Q: Here is a nanobody modelled against a CheW-like domain-containing protein from Gammaproteobacteria.

Target: MSEADILPSTTVRSQLIPLADMRLLLPTTCIAEIIDWQEAEAVDDAPAWWLGMLEWRGLRIPLLSFEAANGRAHGEVSRRGRIAVLNGIGGDPDLPFYALQLQGIPHLILVDQANIDTIAEAEESLPLVLESAMLQEQEVLIPDQDKLEALLKSTGITVSKLDEPSPGT

Starting nanobody: QVQLVESGGGLVQAEGSLRLSCLVSGDIFSISTMGWYRQAPGKQREFVARINAYGLTRYADSVRGRFTISKDNSKKTLYLQMGSLQPEDTAVYYCRLGSSSDYWGQGTQVTVSS

Computed backbone of the complex, before any changes:
């Protein structure tokens, strides 16, 4: 067995992300930006988890409720809640980014094998959760970004560039 | 664009050991859940092991205690150390990136003779 196979655990810079009655754990590198609340442009006939579209860095990107995408009621959107813009990981050129509505302010936390343990397989009632873990005596959910992105793709959601600035101003 | 290339398969005697490697191209290696699956002739592809971005591992009951999954982020390489091999471990072994994506390697044959 090579030294690479038995190396000590690596510290992962992560964000502890407050949602309604749950906390997500994501590596910081999965997050393109944490931004202040922004009113989303509504989308006609959108499923409950698709809160609308945001303007972000010259793009129109989807805003989602992770709770509702898992079949849960989402909390009321707080204007003091942040929004996490995530990097797409599936390689879909039409979905380079998407955003989650948060219910508070994320916290940076350093994760390694000494402070995290698996506590259960992902439950059927939470289809977009890869696993539950215990992190420093608090329960966190590790989201399944692949399944989340597959849901977005099957719904037909795409990211587009905003039009050039309008000349009328 | 992601590519996965397995290596390390071959013929081994029962009770022997083998290490599989999966070299992954792409920047998402370190943040992705990765896994090994296998398919014996005439059977469905089955889960063997997975490891997430935090190093948390899961194993199929049939391999627990005998197989070890690991990864080296600096080399973008996923490993499966297989010990105490038995003839029923004979299969094509596949590397997978993600939990529901279609990013699979081409597979590497492992044959365990008695």
């Amino acid at each position: 067995m090579s030294e690479a196979d038995i190396l000590p655990s690596t510290t992962v810079r992560s964000q502890l992300i407050p949602l309604a009655d749950m906390r997500l754990l994501l590596p910081t590198t999965c997050i393109a930006e944490i931004i202040d609340w922004q009113e989303a442009e509504a989308v006609d006939d959108a499923p409950a988890w698709w809160l609308g579209m945001l303007e972000w860095r010259g793009l129109r990107i989807p805003l989602l409720s992770f709770e509702a995408a898992n079949g849960r009621a989402h909390g009321e959107v707080s204007r003091r809640g942040r929004i996490a813009v995530l990097n797409g990981i599936g390689g879909d050129p039409d979905l380079p980014f998407y955003a989650l509505q948060l219910q508070g302010i994320p916290h940076l936390i350093l994760v390694d094998q000494a402070n995290i343990d698996t506590i259960a397989e992902a439950e059927e009632s939470l289809p977009l959760v890869l696993e539950s873990a215990m992190l420093q005596e608090q329960e966190v959910l590790i989201p399944d970004q692949d399944k989340l992105e597959a849901l977005l793709k099957s719904t037909g959601i795409t990211v587009s560039k905003l039009d050039e600035p309008s000349p009328g101003t | 664009q992601v590519q996965l290339v397995e290596s390390g398969g071959g013929l081994v005697q029962a009770e022997g050991s083998l290490r599989l490697s999966c070299l992954v191209s792409g920047d998402i290696f370190s943040i992705s859940t990765m896994g090994w699956y296998r398919q014996a002739p005439g059977k469905q592809r089955e889960f063997v092991a997975r490891i997430n971005a935090y190093g948390l591992t899961r194993y199929a009951d049939s391999v627990r205690g005998r197989f070890t999954i690991s990864k080296d982020n600096s080399k973008k390489t996923l490993y499966l150390q297989m010990g105490s091999l038995q003839p029923e471990d004979t299969a094509v072994y596949y590397c997978r990136l993600g939990s529901s994506s279609d990013y699979w390697g081409q597979g590497t044959q492992v044959t365990v003779s008695s």

How does it sit?

A: All structures and binding effects here are computed predictions, not experimental results. Numbering runs sequentially along each chain, without an antibody scheme.

In CDR1, I28 rests on target I89, I31 on target P27 and C30, and T33 on target L130. In CDR2, Y54 lies against target V12, L25, P27, V111 and I142, and L56 against target I116 and D117. N52 hydrogen-bonds to target E131, and R58 forms a salt bridge with target E121. In CDR3, S99, S100 and Y103 hydrogen-bond to target D144, D146, K147 and G90. This design is the template until a mutant betters it.

Q: What do the nanobody mutations G98A and Y103F do?

A: Predicted affinity falls, so the template stays. In CDR3, A98 presses on target D146, while F103 lacks the hydroxyl that bonded to the target G90 backbone. The nanobody shifts, and R96 gains a salt bridge with target D146, but S99 and S100 lose bonds to target D144 and K147. Either mutation could be responsible.

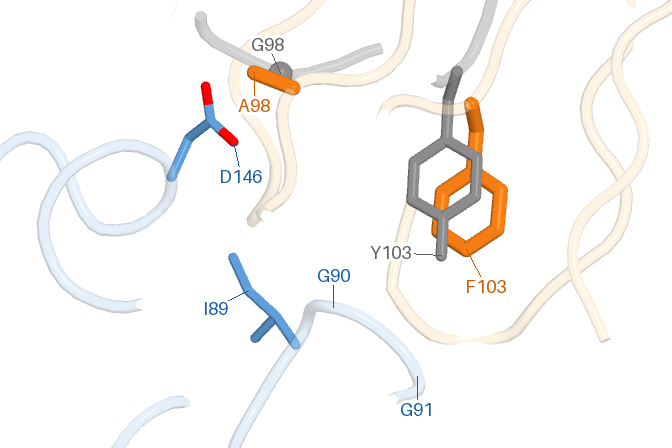
Y103F and G98A near target G90 and D146, with old side chains gray, new ones orange and target residues blue. The close-ups each come from a single predicted structure, whose polar contacts are dashed; the description keeps to bonds found in a majority of the models.

Q: What about I31R, S99R and S101G?

A: This mutant is predicted to bind far worse and is dropped. It has no reliable placement on the target. Arginine may suit neither I31's nonpolar contact nor the spot where little S99 bonds to target D144.

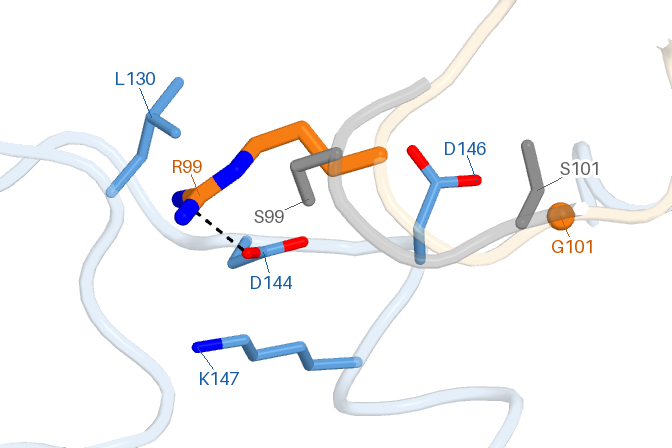
S99R and S101G with target D144, D146 and K147.

Q: And Y54Q with Y103V?

A: Predicted affinity falls sharply, leaving the template unchanged. The binding arrangement is uncertain, but polar glutamine is plausibly a poor substitute for a ring on the hydrophobic patch around target L25. Valine's share is unknown.

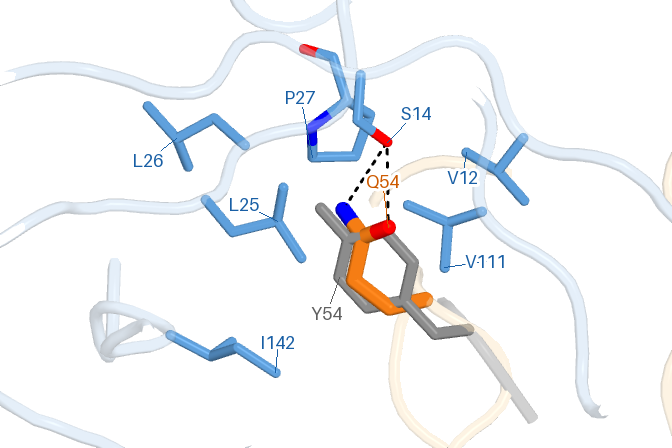
Y54Q among target V12, L25, P27 and I142.

Q: How does I31F with S99R fare?

A: The pair is predicted to be very harmful and is discarded. Again no dependable complex emerges. S99R recurs, which casts suspicion on it, though phenylalanine could also crowd target P27 and C30.

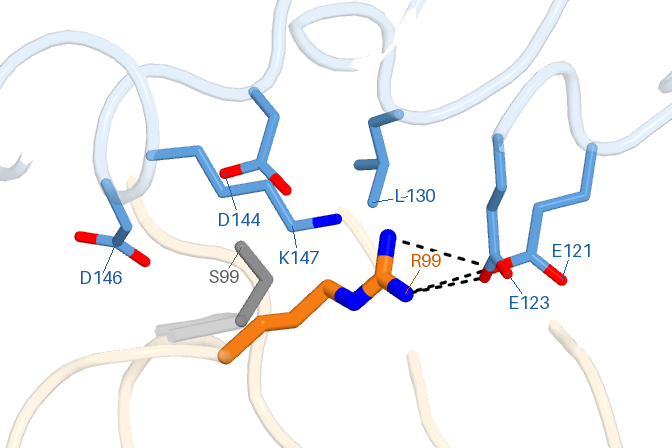
S99R near target L130, D144 and D146.

Q: What happens with Y54F and Y103T?

A: The modelled interface improves, and this becomes the template. F54 keeps tyrosine's contacts and adds target L26, while L56 reaches target E131. A ring without a hydroxyl probably suits the greasy patch better. T103 gives up the bond to target G90, so that bond appears dispensable.

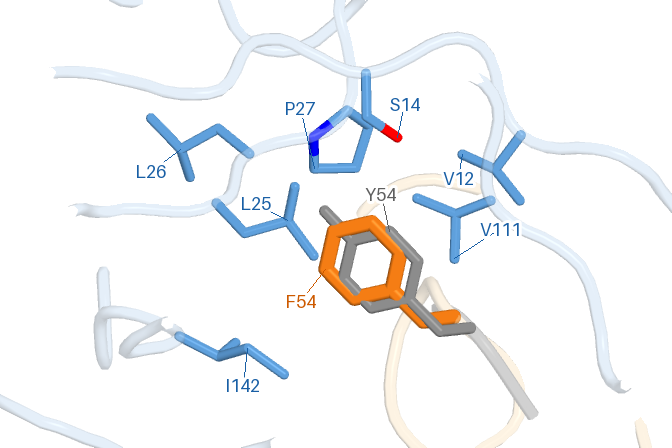
Y54F beside target L25, L26 and P27.

Q: What of R50Y and A53M in CDR2?

A: The mutant is predicted to bind worse and is set aside. Y50 trades arginine's contact with target L130 for a hydrogen bond to target E131. M53 reaches target P27 and I142, where alanine made little contact, while S100 stops resting against target K147. Removing a positive charge near acidic residues may outweigh the gains.

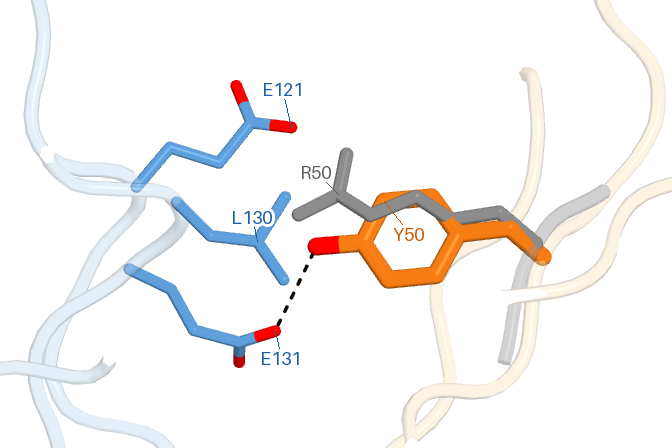
R50Y near target E121, L130 and E131.

Q: How about I28T, S32R and S99T?

A: Predicted affinity rises, and all three enter the template. S32 had no lasting contact, whereas R32 lies against target I89, bonds to its backbone and forms a salt bridge with target D146. That looks like the main gain, although it isn't isolated. T99 keeps the bond to target D144 and adds packing there. T28 only grazes target I89, and N52 and L56 let go of target E131.

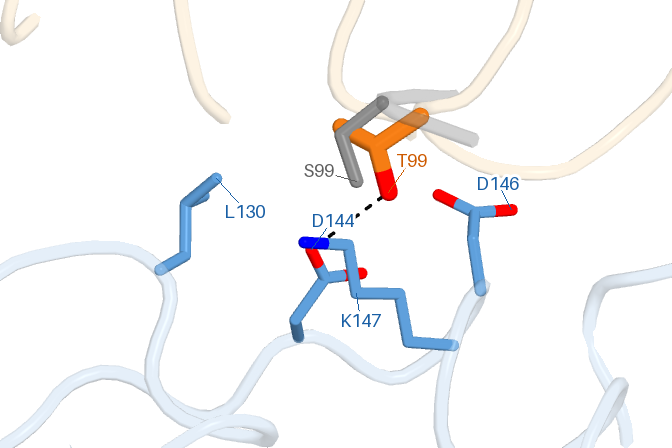
S99T beside target D144 and D146.

Q: And M34V with T103Y?

A: They are predicted to be harmless but bring no clear benefit, so the template stands. Neither residue at position 34 holds on to the target. Y103 restores the bond to target G90, again suggesting that it matters little.

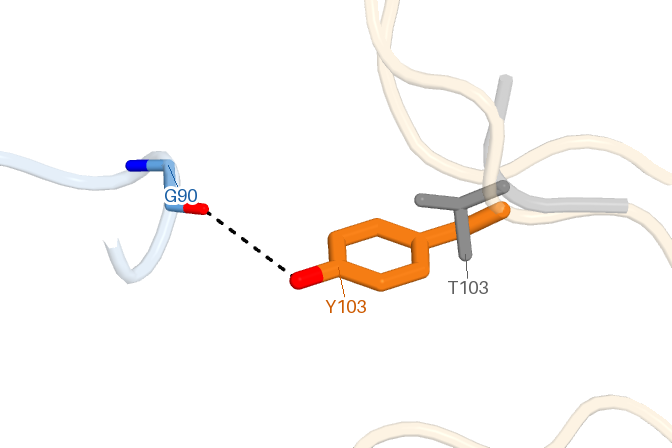
T103Y next to target G90.

Q: What do R32Y and N52W do?

A: The modelled interface deteriorates severely, and neither is kept. The mutant cannot be placed with confidence. Tyrosine cannot reproduce R32's salt bridge, and tryptophan may be too bulky where N52 meets target L130.

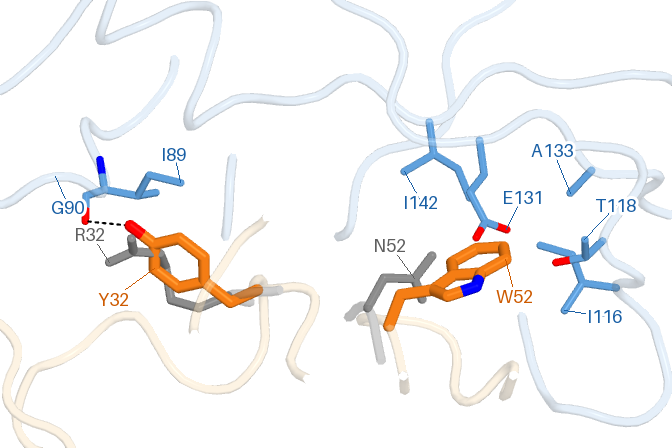
R32Y and N52W with target I89, E131 and I142.

Q: What about R50F and S100N?

A: Predicted affinity falls, so the template holds. F50 still touches target L130 but loses arginine's bond to that backbone and its salt bridge with target E131. N100 meets target D146 and K147 as serine did. Although N52 and L56 regain target E131, losing R50 seems the likelier cost.

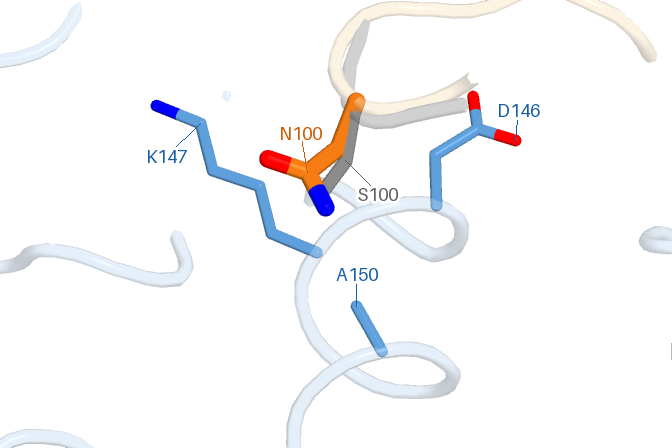
S100N near target D146, K147 and A150.

Q: How do T33E and F54E fare?

A: This mutant is predicted to bind much worse and is not kept. No trustworthy complex results. Both mutations put negative charge against hydrophobic side chains, target L130 for position 33 and the patch around target L25 for position 54, on a face already rich in acids.

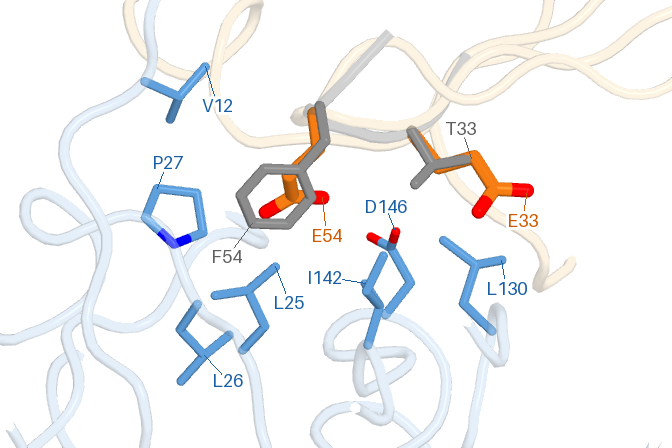
F54E and T33E laid onto the earlier design's pose, near target L25, P27 and L130.

Q: What happens with M34V, N52H, R58K and S100A?

A: Together they are predicted to be helpful, and they join the template. N52 leaned on target L130; H52 also reaches target E131 and I142, hydrogen-bonding to the glutamate. A100 keeps serine's packing without a hydroxyl. V34 makes no stable contact, K58 loses arginine's contact with target E131, and T33 and R50 leave target L130. Histidine, offering both a ring and a polar group, is the plausible contributor.

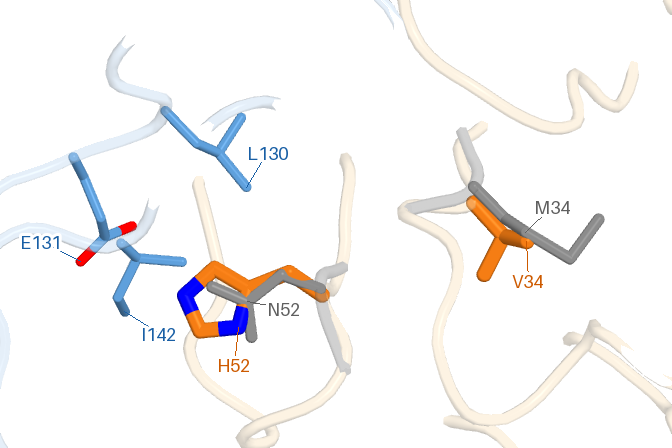
N52H and M34V, with target L130, E131 and I142.

Q: And T28L, I31L and L56A?

A: Predicted affinity falls steeply, and the template is retained. L28 settles on target I89, and L31 adds target T29 to isoleucine's contacts. A56, however, loses leucine's hold on target I116 and D117 and only brushes target T118 and E131. That missing packing may explain the decline, though the new leucines are not cleared.

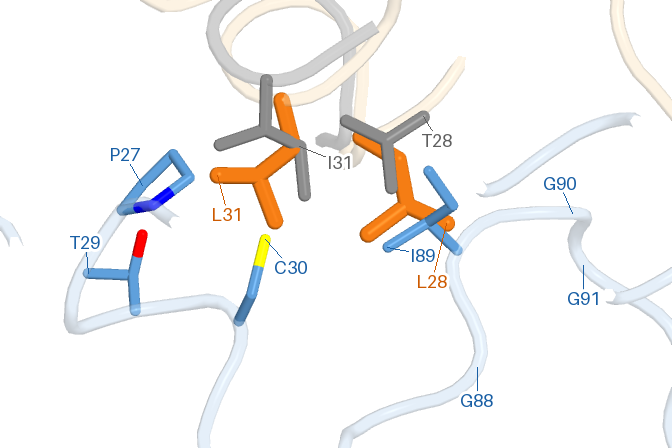
I31L and T28L near target T29, C30 and I89.

Q: What of R32T, H52S, K58R and A100S?

A: The modelled interface deteriorates, so these are left behind. T32 loses the bonds to target I89 and D146, S52 scarcely reaches target L130 and E131, and S100 loosens from target D146 and K147. R58 gains a salt bridge with target E121, apparently too little to compensate.

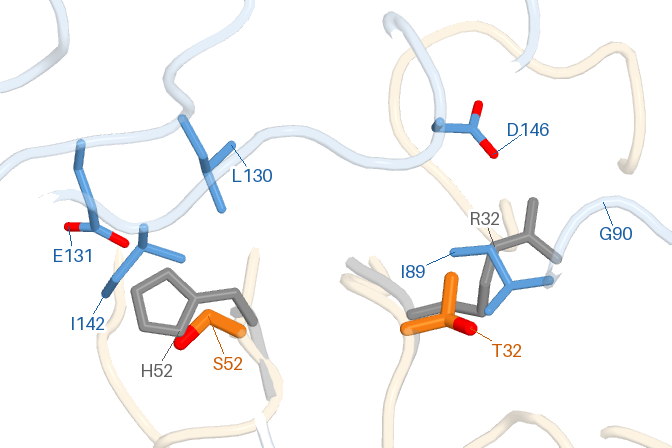
H52S and R32T near target I89, E131 and D146.

Q: How do I31M, T99R and A100W fare?

A: They are predicted to be strongly harmful, and the template stays. M31 loses target P27. R99 abandons target D144 for target E121 and L130, while W100 trades target D146 for target A150. The new contacts, salt bridge included, probably don't replace the close fit of small CDR3 residues.

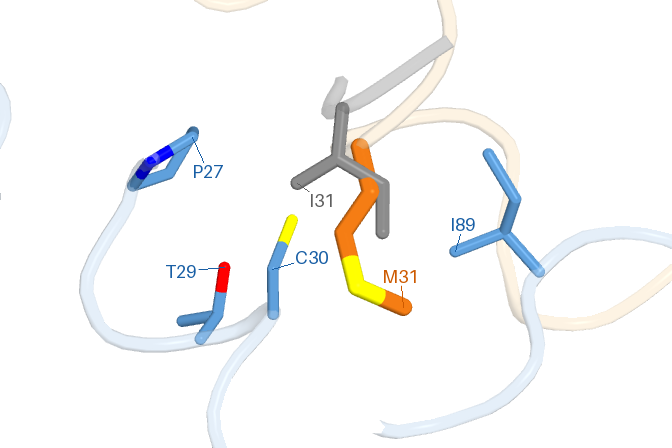
I31M near target P27, T29, C30 and I89.

Q: Which design is best overall?

A: The one carrying I28T, S32R, M34V, N52H, Y54F, R58K, S99T, S100A and Y103T. It is predicted to bind far better than the start, with a confidently modelled interface.

Final nanobody: QVQLVESGGGLVQAEGSLRLSCLVSGDTFSIRTVGWYRQAPGKQREFVARIHAFGLTKYADSVRGRFTISKDNSKKTLYLQMGSLQPEDTAVYYCRLGTASDTWGQGTQVTVSS

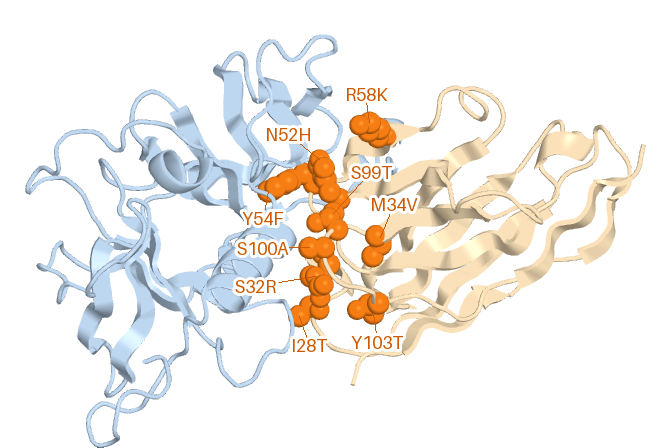
The final complex, target pale blue and nanobody pale orange, with side chains that differ from the start as orange spheres.

Q: What does this target want from a binder?

A: Mutations always came in groups, so individual preferences are inferences. The predictions favor a hydrophobic core: phenylalanine at nanobody position 54 on the patch around target L25, isoleucine at 31 on target P27 and C30, and leucine at 56 on target I116. Between them in CDR2, the backbone of G55 bonds to target Q113.

Around that core, they favor partners for the target's acids: R32 for target D146, R50 and H52 for target E131, and T99 for target D144, with a small residue at 100. A bond from position 103 appears optional.

They disfavor polar or charged replacements for the ring at 54, aromatic residues at 50, shortening 32, 52 or 56, and arginine at 99, which appears only in mutants predicted to bind far worse.